Antibody Fv variants against Immunity protein 51 from Actinomycetes

Target sequence: MDGVEVAEIAPGEYSLSLAAGTTDVDDVISELGHEPNGYFWEGIVELLVRSEAPTLEGRFSSDPEAGAFYATSTDRNALDDLAVLLHAVAADGHRLRRLVKFAEANGFEFDD

Starting Fv, with the heavy and light chains each numbered sequentially: VH: EVQLQQSGAELVKPGASVKLSCTASGFTSTNYDMHWVKQRPEKGLEWIGRIYPSNGRTKYDPKFQDKATITADTSSNTAYLQLSSLTSEDTAVYYCAGTVSTGMDYWGQGTTLTVSS VL: DIQMTQSPASLSASVGETVTITCRASGNLKNHLAWYQQKQGKSPQLLVYNADILKDGVPSRFSGSGSGTQYSLKINSLQPEDFGSYYCQHDSFPYTTFGGGTKLEIK

Backbone model:
């Protein structure tokens, strides 16, 4: 909820946004050796879709930046579902830490 | 202090290619996007695209997708804009600009490209 | 794509006057809008980001406002150094887009 927003940006077109520096887990991300930027959060989104919400695959496009993560879709429900998942990770440093460590142990590389 | 130093003016013939450069100094981290912006005489600003130099990821405005190629050299803090198949419509000033969080905070001095037969 | 319509295209004003430049978008920008000043022969410079936040060092006579699809840049008590061109920019989705610009000239 905080920091993760979904809005209609044009008729029938929706955007999810998460600005860098707006989450309770930013310090955890830095402790793990990562930059809490849009590229890191794109990686988290990729991991969440693969492991927890495969029904979201292909339903949105990612547009990361150094200062923010963005996702876009004509499917508001897909972005709302993604926002719930992202909010949960952004509010839980223990879950974030476990997700990142497991993913890297299995060869995942963040582009942050 | 962040500075973006661009390469010098270019005079080229139609059909050629050119590669413009933008060297960054003074950033406190590698976490910034580098943009390229076109400004034709008495025209407004047009965004060409951006690169995240740390990983080489790019994004382009669709109208420049087949005209422009943006690259970066991680060792020299230099971003490049290559323009191909030059025409008179490519005559413009080209700026690089850096973004750390929001907005283009830092701008190079601009490079004038003239395409003339 | 979100289209940006900036108005007026040109404006003549005297030192000491107050002017307002507007930027209208075809969709909700969620305050992801910046304002730039470009003096003749110089690079653009960021004035305002996130619709209403002044960049450090920008004089307080500049202010940004607006939300949704309509945004404004107000310049109180114009000074000689304020003449030049002004651009709005949508900077979040899907591509960044500049408005057409406003040329502010001395009357």
């Amino acid at each position: 909820m905080d920091g993760v927003e979904v809005a209609e940006i044009a008729p029938g077109e929706y955007s999810l946004s998460l600005a860098a520096g707006t989450t309770d887990v930013d310090d955890v991300i830095s402790e793990l050796g990562h930059e809490p930027n849009g590229y890191f959060w794109e990686g988290i989104v990729e991991l969440l879709v693969r492991s927890e919400a495969p029904t979201l695959e292909g339903r949105f496009s990612s547009d990361p930046e150094a200062g923010a993560f963005y996702a876009t879709s004509t499917d508001r429900n897909a972005l709302d579902d993604l926002a719930v998942l992202l909010h949960a990770v952004a509010a839980d440093g223990h879950r974030l830490r476990r997700l990142v460590k497991f993913a890297e142990a299995n060869g995942f590389e963040f582009d942050d | 202090e962040v500075q973006l130093q661009q390469s010098g003016a270019e005079l080229v013939k139609p059909g050629a290619s050119v590669k413009l450069s933008c060297t960054a100094s003074g950033f406190t981290s590698t976490n910034y996007d580098m943009h390229w912006v076109k400004q034709r005489p008495e025209k407004g600003l047009e965004w060409i695209g951006r690169i995240y130099p740390s990983n080489g990821r790019t994004k382009y405005d669709p109208k420049f997708q087949d005209k422009a190629t943006i690259t970066a050299d991680t060792s020299s803090n230099t971003a490049y804009l290559q323009l191909s198949s030059l025409t008179s419509e490519d005559t413009a000033v080209y700026y690089c600009a850096g973004t750390v969080s929001t907005g283009m905070d830092y701008w190079g001095q601009g490079t004038t490209l003239t395409v003339s037969s | 794509d979100i289209q940006m319509t900036q108005s007026p295209a040109s404006l003549s004003a005297s030192v000491g006057e107050t002017v307002t430049i507007t930027c209208r978008a075809s969709g909700n920008l969620k305050n992801h809008l910046a304002w730039y000043q470009q003096k003749q022969g110089k690079s653009p410079q960021l004035l305002v980001y996130n619709a209403d936040i002044l960049k450090d060092g920008v004089p307080s006579r500049f202010s940004g406002s607006g939300s949704g699809t309509q945004y404004s840049l107000k310049i109180n008590s114009l000074q000689p150094e304020d003449f030049g061109s002004y651009y709005c920019q949508h900077d979040s989705f899907p591509y960044t887009t500049f408005g057409g610009g406003t040329k502010l000239e001395i009357k």

All structures and outcomes here came from computational prediction, and none was measured in an experiment.

1. Heavy D33R replaced an aspartate in CDR-H1 that hydrogen bonded to target Y39 and to the backbone of target A66, against which it also rested. The substitution was predicted to be very harmful. The variant could not be placed on the target with confidence, so its contacts were unknown. Arginine might seem suited to such an acidic target, but it probably could not stand in for a short hydrogen bond acceptor at this spot.

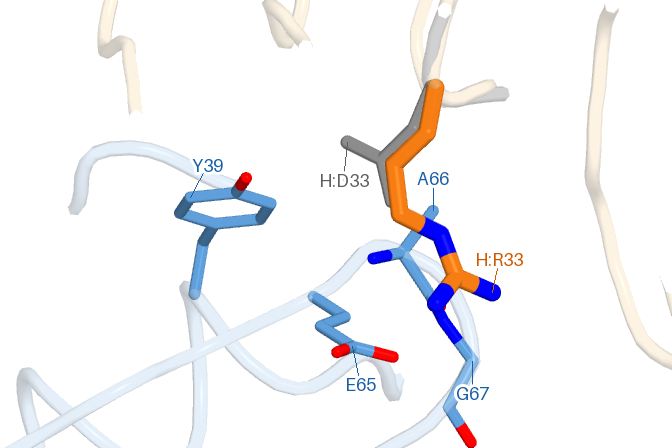
Heavy D33R laid onto the parent's pose near target Y39, E65, A66 and G67, with the old side chain in gray, the new one in orange and target residues in blue. In every panel, a dashed line is a polar contact in that particular model; the text counts only contacts that most of the models share.

2. Heavy D33V put a small, branched hydrophobic residue in place of the same aspartate, the partner of target Y39 and A66. Predicted binding fell sharply, and no reliable complex emerged. Valine is close to aspartate in size, which suggested that the missing polar group mattered more than bulk.

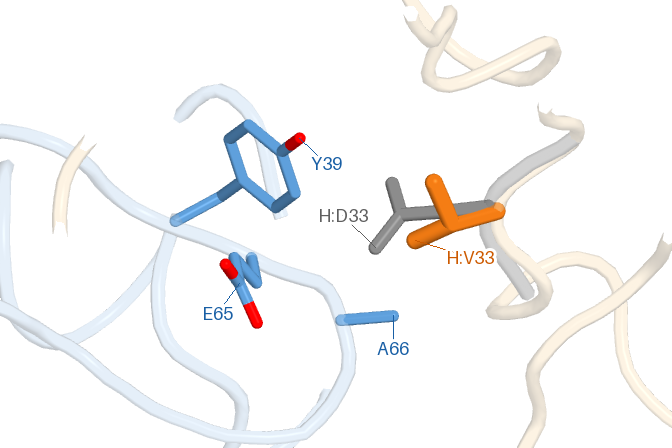
Heavy D33V laid onto the parent's pose, with target Y39, E65 and A66.

3. Heavy D33L exchanged the aspartate bonded to target Y39 and A66 for leucine, which has a similar branching pattern but no charge. This was predicted to diminish binding greatly, and the binding mode was again uncertain. The simplest reading of all three substitutions was that the site depended on the hydrogen bonds of the carboxylate. Heavy D33 stayed in the parent sequence.

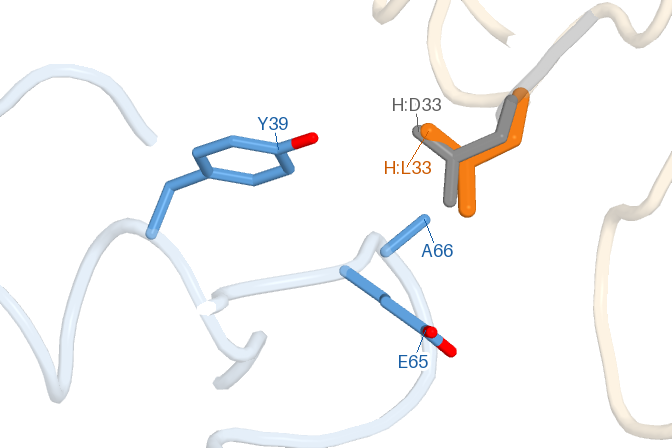
Heavy D33L laid onto the parent's pose, with target Y39, E65 and A66.

4. Light K30V changed a CDR-L1 lysine that lay against A7, in a strand of the target. It was predicted to boost binding. Valine kept the contact with target A7, while nearby light N28 gained a hydrogen bond to the backbone of target E8 and a contact with target I9. The lysine had formed no salt bridge, and a compact nonpolar side chain may have let the loop settle closer to the strand. This variant became the parent sequence.

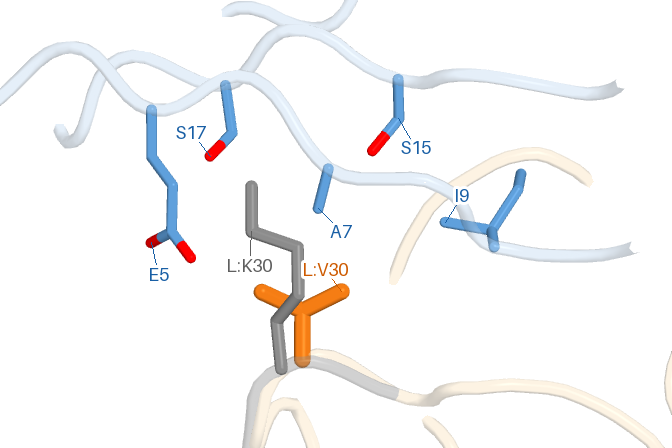
Light K30V, with target E5, A7, I9, S15 and S17.

5. Light V30N/D91L altered the valine beside target A7 and a CDR-L3 aspartate that only grazed target E65. Together the substitutions were predicted to be harmful. Light N30 hydrogen bonded to target E5, and the backbone of light L91 bonded to target Y70, but light N28 lost its hold on target E8 and I9. The new bonds apparently did not make up for loosening CDR-L1 from the strand, although neither substitution could be blamed alone. The parent sequence was kept.

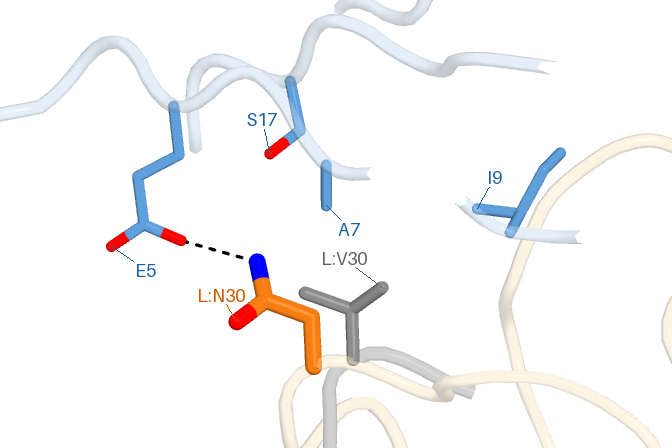
Light V30N, with target E5, A7, I9 and S17.

6. Heavy R50Q removed a CDR-H2 arginine that formed salt bridges with target D63 and E65 and hydrogen bonded to the backbone of target P64. The change was predicted to be harmless, with no clear gain either. Glutamine hardly reached target E65, but heavy K59 picked up a salt bridge to that residue, and heavy N55 and R57 drew against target D111. A neighboring positive charge seemed able to cover for the arginine, so a residue rich in contacts proved replaceable in the model. The parent sequence retained heavy R50.

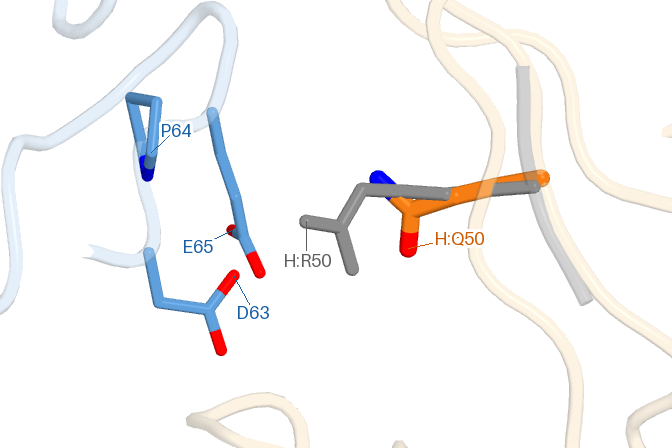
Heavy R50Q, with target D63, P64 and E65.

7. Light H32F/P94L replaced a CDR-L1 histidine that leaned on target Y70 and a CDR-L3 proline at the fringe of target D63. The pair was predicted to be severely harmful and was not carried forward. No trustworthy arrangement of the complex was found. Phenylalanine lacks the polar ring atoms of histidine, and leucine lacks the backbone restraint of proline, so either loss could have contributed.

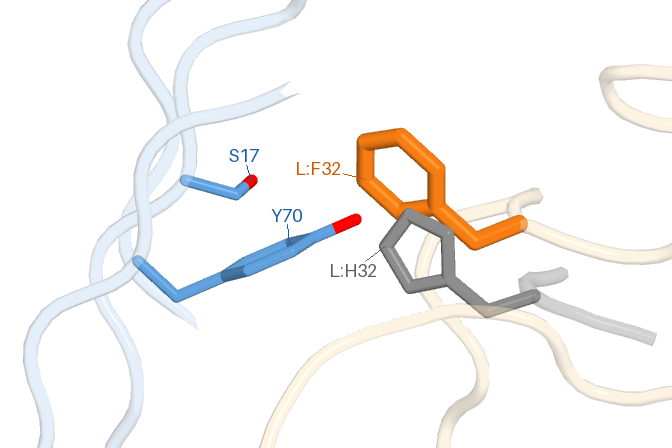
Light H32F, with target S17 and Y70.

8. Heavy R57Y with light F93N changed both chains. The CDR-H2 arginine had lain along target Y39 and formed salt bridges with target E42 and D111, while the CDR-L3 phenylalanine had touched target Y70 and T72. This combination was predicted to diminish binding substantially. Heavy Y57 hydrogen bonded to target D63 instead, and light N93 sat against target D63 and Y70. Heavy N31 also lost target N37, and heavy Y52 lost its bond to the backbone of target D112. Removing the charge between two acidic partners was a plausible cause, but the light substitution may have shared in it. The parent sequence was unchanged.

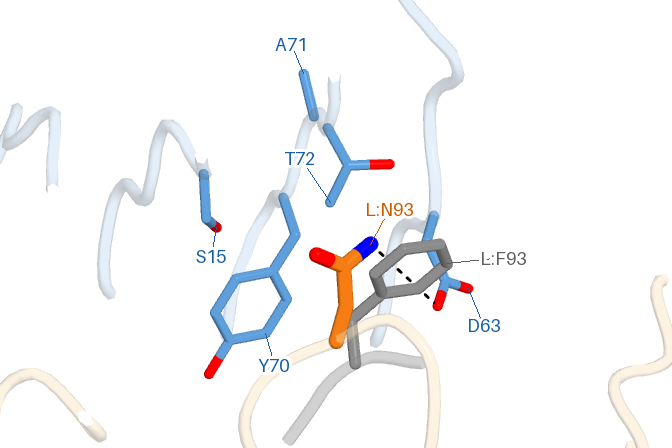
Light F93N, with target S15, D63, Y70, A71 and T72.

9. Heavy N31I substituted a CDR-H1 asparagine that contacted the target loop residues E35 and N37 and hydrogen bonded to the latter. A large loss of binding was predicted. Isoleucine made no lasting contact with the target. Heavy Y32 reached target E35 and A66, but the bond from heavy Y52 to target N37 disappeared, as did the close contacts of heavy R50 with target E65 and heavy R57 with target Y39. The amide probably helped position both heavy loops on this polar surface, and it was retained.

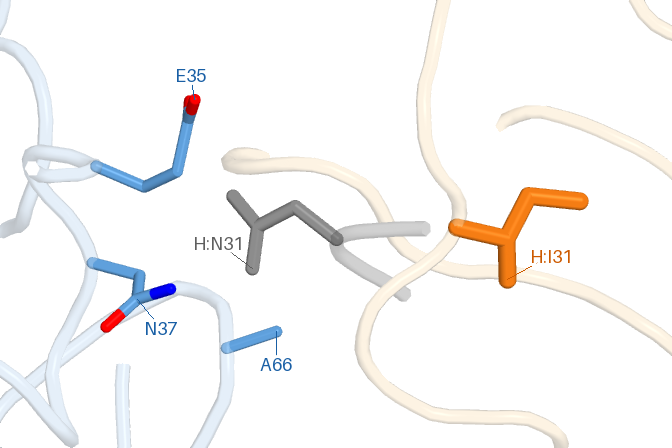
Heavy N31I, with target E35, N37 and A66.

10. Heavy S101H enlarged a CDR-H3 serine that just brushed G67, in a loop of the target. It was predicted to be harmless and left binding about level. Histidine made the same marginal contact, suggesting that the position lay at the rim of the interface with room to spare. The serine remained in the parent sequence.

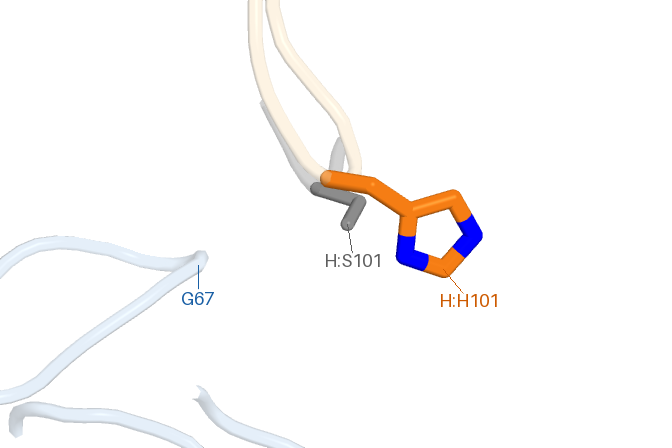
Heavy S101H, with target G67.

11. Light H32Y/S92I changed a histidine and a serine that both rested against target Y70. The model predicted this pair to be harmful. Both new residues still met target Y70, and the tyrosine also reached target M1, S17 and the backbone of A19. Light V30, however, moved from target A7 to E5, and light N28 lost contacts with target E8 and I9. The added bulk may have displaced CDR-L1, trading a good fit for a wider footprint. Neither substitution was adopted.

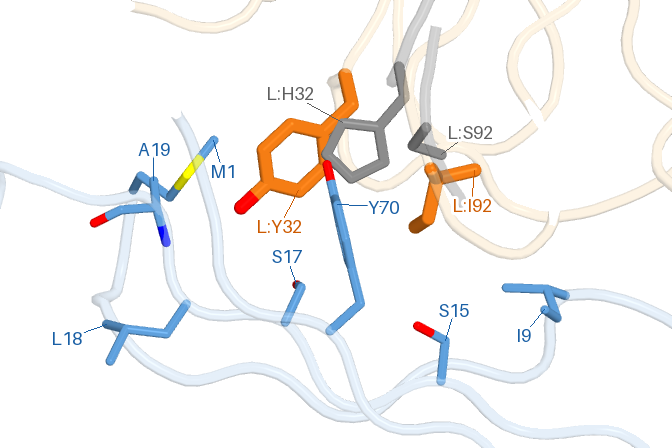
Light H32Y/S92I, with target M1, I9, S15, S17, A19 and Y70.

12. Light D91H/F93G replaced the CDR-L3 aspartate on the edge of target E65 and the phenylalanine lying against target Y70 and T72. The combination was predicted to be helpful. Light H91 had no consistent partner, but the backbone of light G93 hydrogen bonded to target E65. Light P94 came to rest on target T72, while light V30 lost contact with target A7. Dropping the large ring may have let the loop approach more closely, and removing an acid near target E65 may have eased repulsion, but the two effects were not separated. Both substitutions joined light K30V in the parent sequence.

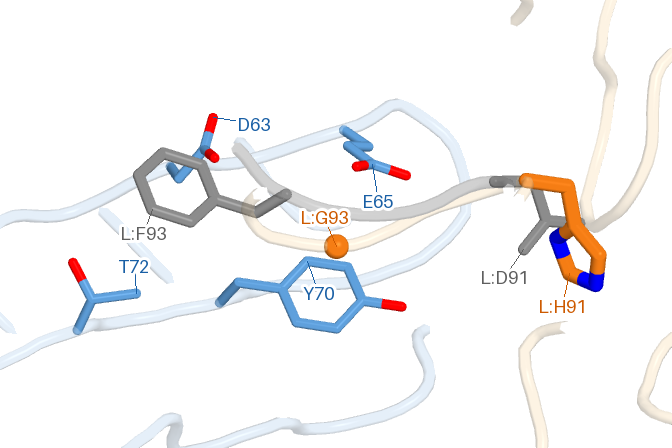
Light D91H/F93G, with target D63, E65, Y70 and T72.

13. Heavy S101G removed the serine side chain that skimmed target G67. Predicted binding was essentially unchanged, and glycine stayed at the same margin of the interface. Since larger and smaller residues had both been tolerated, this side chain appeared to contribute little. The parent sequence stood.

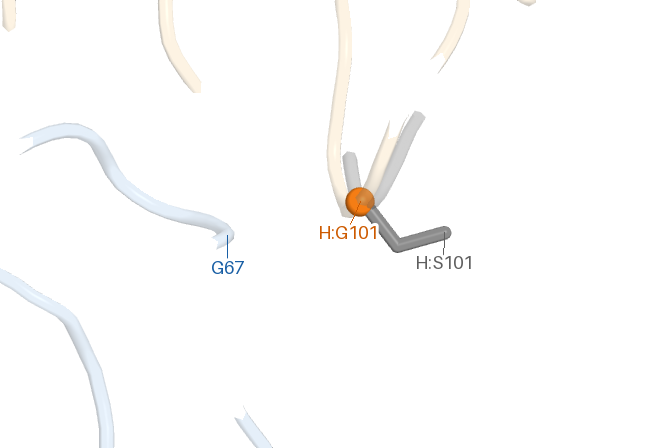
Heavy S101G, with target G67.

14. Heavy R57L placed leucine at the position that lay along target Y39 and paired with target E42 and D111. On its own, this substitution was predicted to diminish binding. Leucine touched target Y39 and D111 but could form no salt bridges, and a restored contact between light V30 and target A7 did not compensate. Together with the variant containing heavy R57Y, this pointed to the value of a positive charge here, and the arginine was kept.

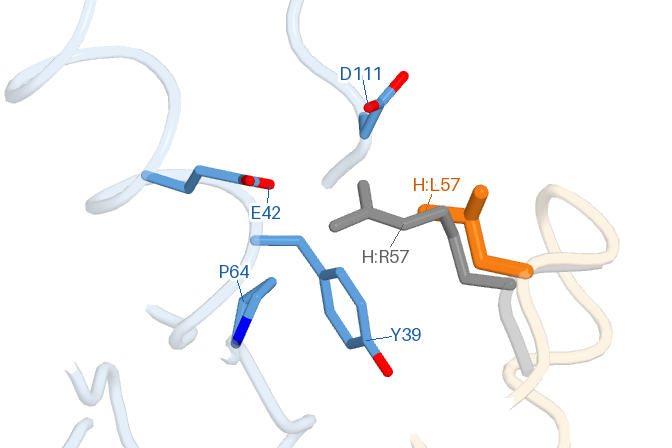
Heavy R57L, with target Y39, E42, P64 and D111.

15. Light N28I/P94L changed an asparagine whose backbone hydrogen bonded to that of target I9, along with the proline now seated against target I9 and T72. The pair was predicted to be strongly harmful. Light I28 touched target E8 without the backbone bond, and light L94 only grazed target D63 and T72. New contacts from light H91 to target E65 and Y70 did not offset this. Both light loops had apparently lost their purchase on target I9. Light P94L had now appeared in two very poor variants, though never alone, and the parent sequence was retained.

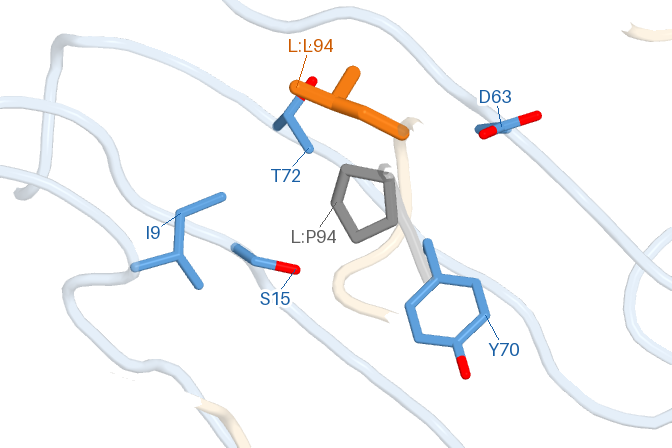
Light P94L, with target I9, S15, D63, Y70 and T72.

16. Light H32A shortened the histidine that, in the current parent sequence, both lay against target Y70 and hydrogen bonded to it. This was predicted to diminish binding severely. Alanine made no stable contact, and an added contact between light P94 and target D63 did not replace what was lost. A ring of moderate size with polar atoms seemed to suit target Y70, consistent with the earlier paired variants containing phenylalanine or tyrosine here. The histidine stayed.

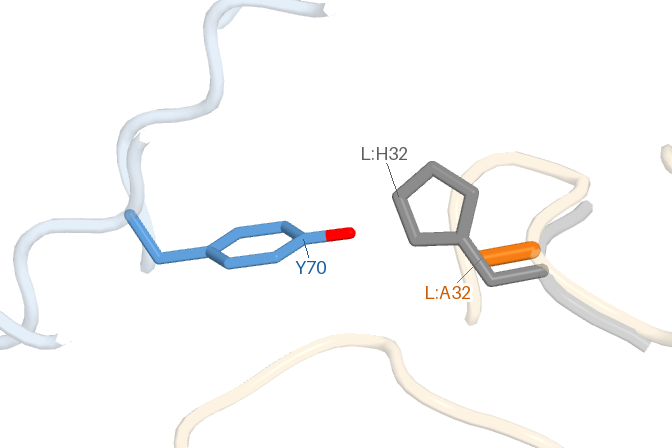
Light H32A, with target Y70.

17. Heavy Y52H with light P94F replaced a CDR-H2 tyrosine that hydrogen bonded to target N37 and touched target Y39, A66 and D112, and the proline against target I9 and T72. The variant was predicted to be harmful. Heavy H52 kept target Y39 and A66 but lost N37 and D112. Light F94 preserved the proline's contacts and added a backbone bond to target D63, and heavy N31 gained a bond to the backbone of target A66. The shorter reach of histidine could explain the decline, though a cost from losing proline could not be excluded. The pair was set aside.

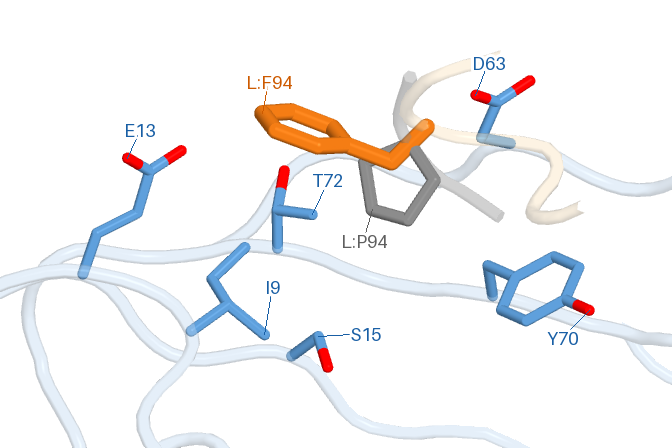
Light P94F, with target I9, E13, S15, D63, Y70 and T72.

18. Heavy K59H with light N28Y changed the CDR-H2 lysine that formed a salt bridge with target D63 and the asparagine bonded through its backbone to target I9. Binding was predicted to drop steeply. Heavy H59 scarcely reached target D63, and the backbone of light Y28 paired with target E8 instead of I9. The shorter, largely uncharged histidine and the shifted strand pairing were both plausible causes. Neither substitution entered the parent sequence.

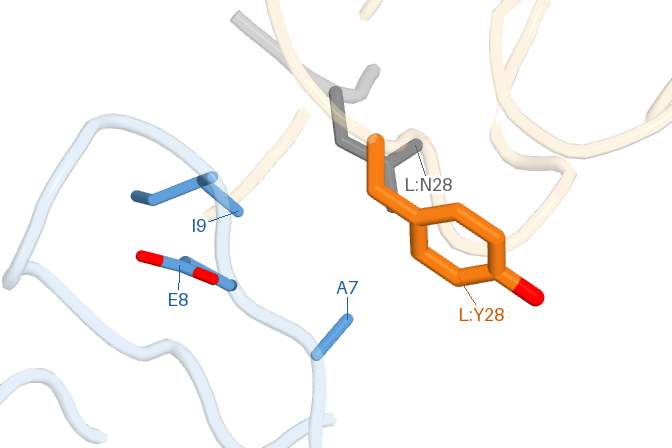
Light N28Y, with target A7, E8 and I9.

The best design was variant 12, carrying light K30V/D91H/F93G and an unchanged heavy chain. It was predicted to bind far better than the starting Fv, and its interface was modelled with confidence.

Final sequence: VH: EVQLQQSGAELVKPGASVKLSCTASGFTSTNYDMHWVKQRPEKGLEWIGRIYPSNGRTKYDPKFQDKATITADTSSNTAYLQLSSLTSEDTAVYYCAGTVSTGMDYWGQGTTLTVSS VL: DIQMTQSPASLSASVGETVTITCRASGNLVNHLAWYQQKQGKSPQLLVYNADILKDGVPSRFSGSGSGTQYSLKINSLQPEDFGSYYCQHHSGPYTTFGGGTKLEIK

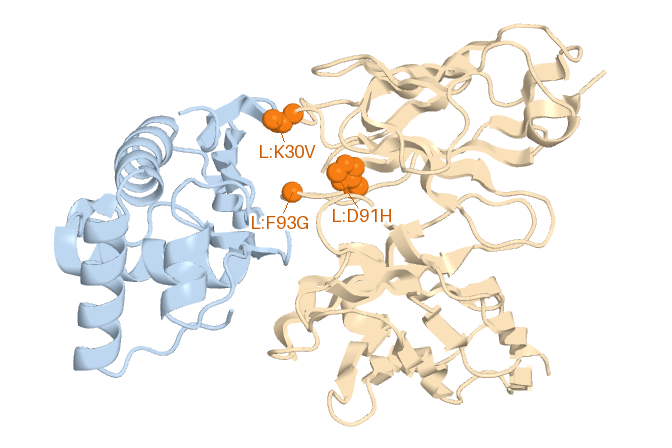
The whole final complex, with the target in pale blue, the binder in pale orange and side chains that differ from the start as orange spheres.

On the heavy chain, the predictions favored polar side chains matched to particular partners. Single substitutions made the strongest case for heavy D33 at target Y39 and A66, even with target E65 close by, and for heavy N31 at target E35 and N37. They also supported the positive charge of heavy R57 between target E42 and D111. Paired variants suggested, less firmly, keeping heavy Y52 for its reach to target N37 and D112, and heavy K59 for its charge at target D63. Heavy R50 tolerated glutamine while heavy K59 was present, and heavy S101 tolerated both histidine and glycine.

On the light chain, the predictions favored a close approach to the target's strands. That meant light H32 against target Y70, a compact valine at light 30, and the light H91/G93 combination near target E65. Light N28 and P94, both next to target I9, appeared worth preserving, although they were only changed in pairs. The changes to avoid were hydrophobic replacements for the heavy chain's hydrogen bonding and charged residues, arginine at heavy 33, removal of the ring at light 32, and added bulk that drew CDR-L1 away from target E8 and I9.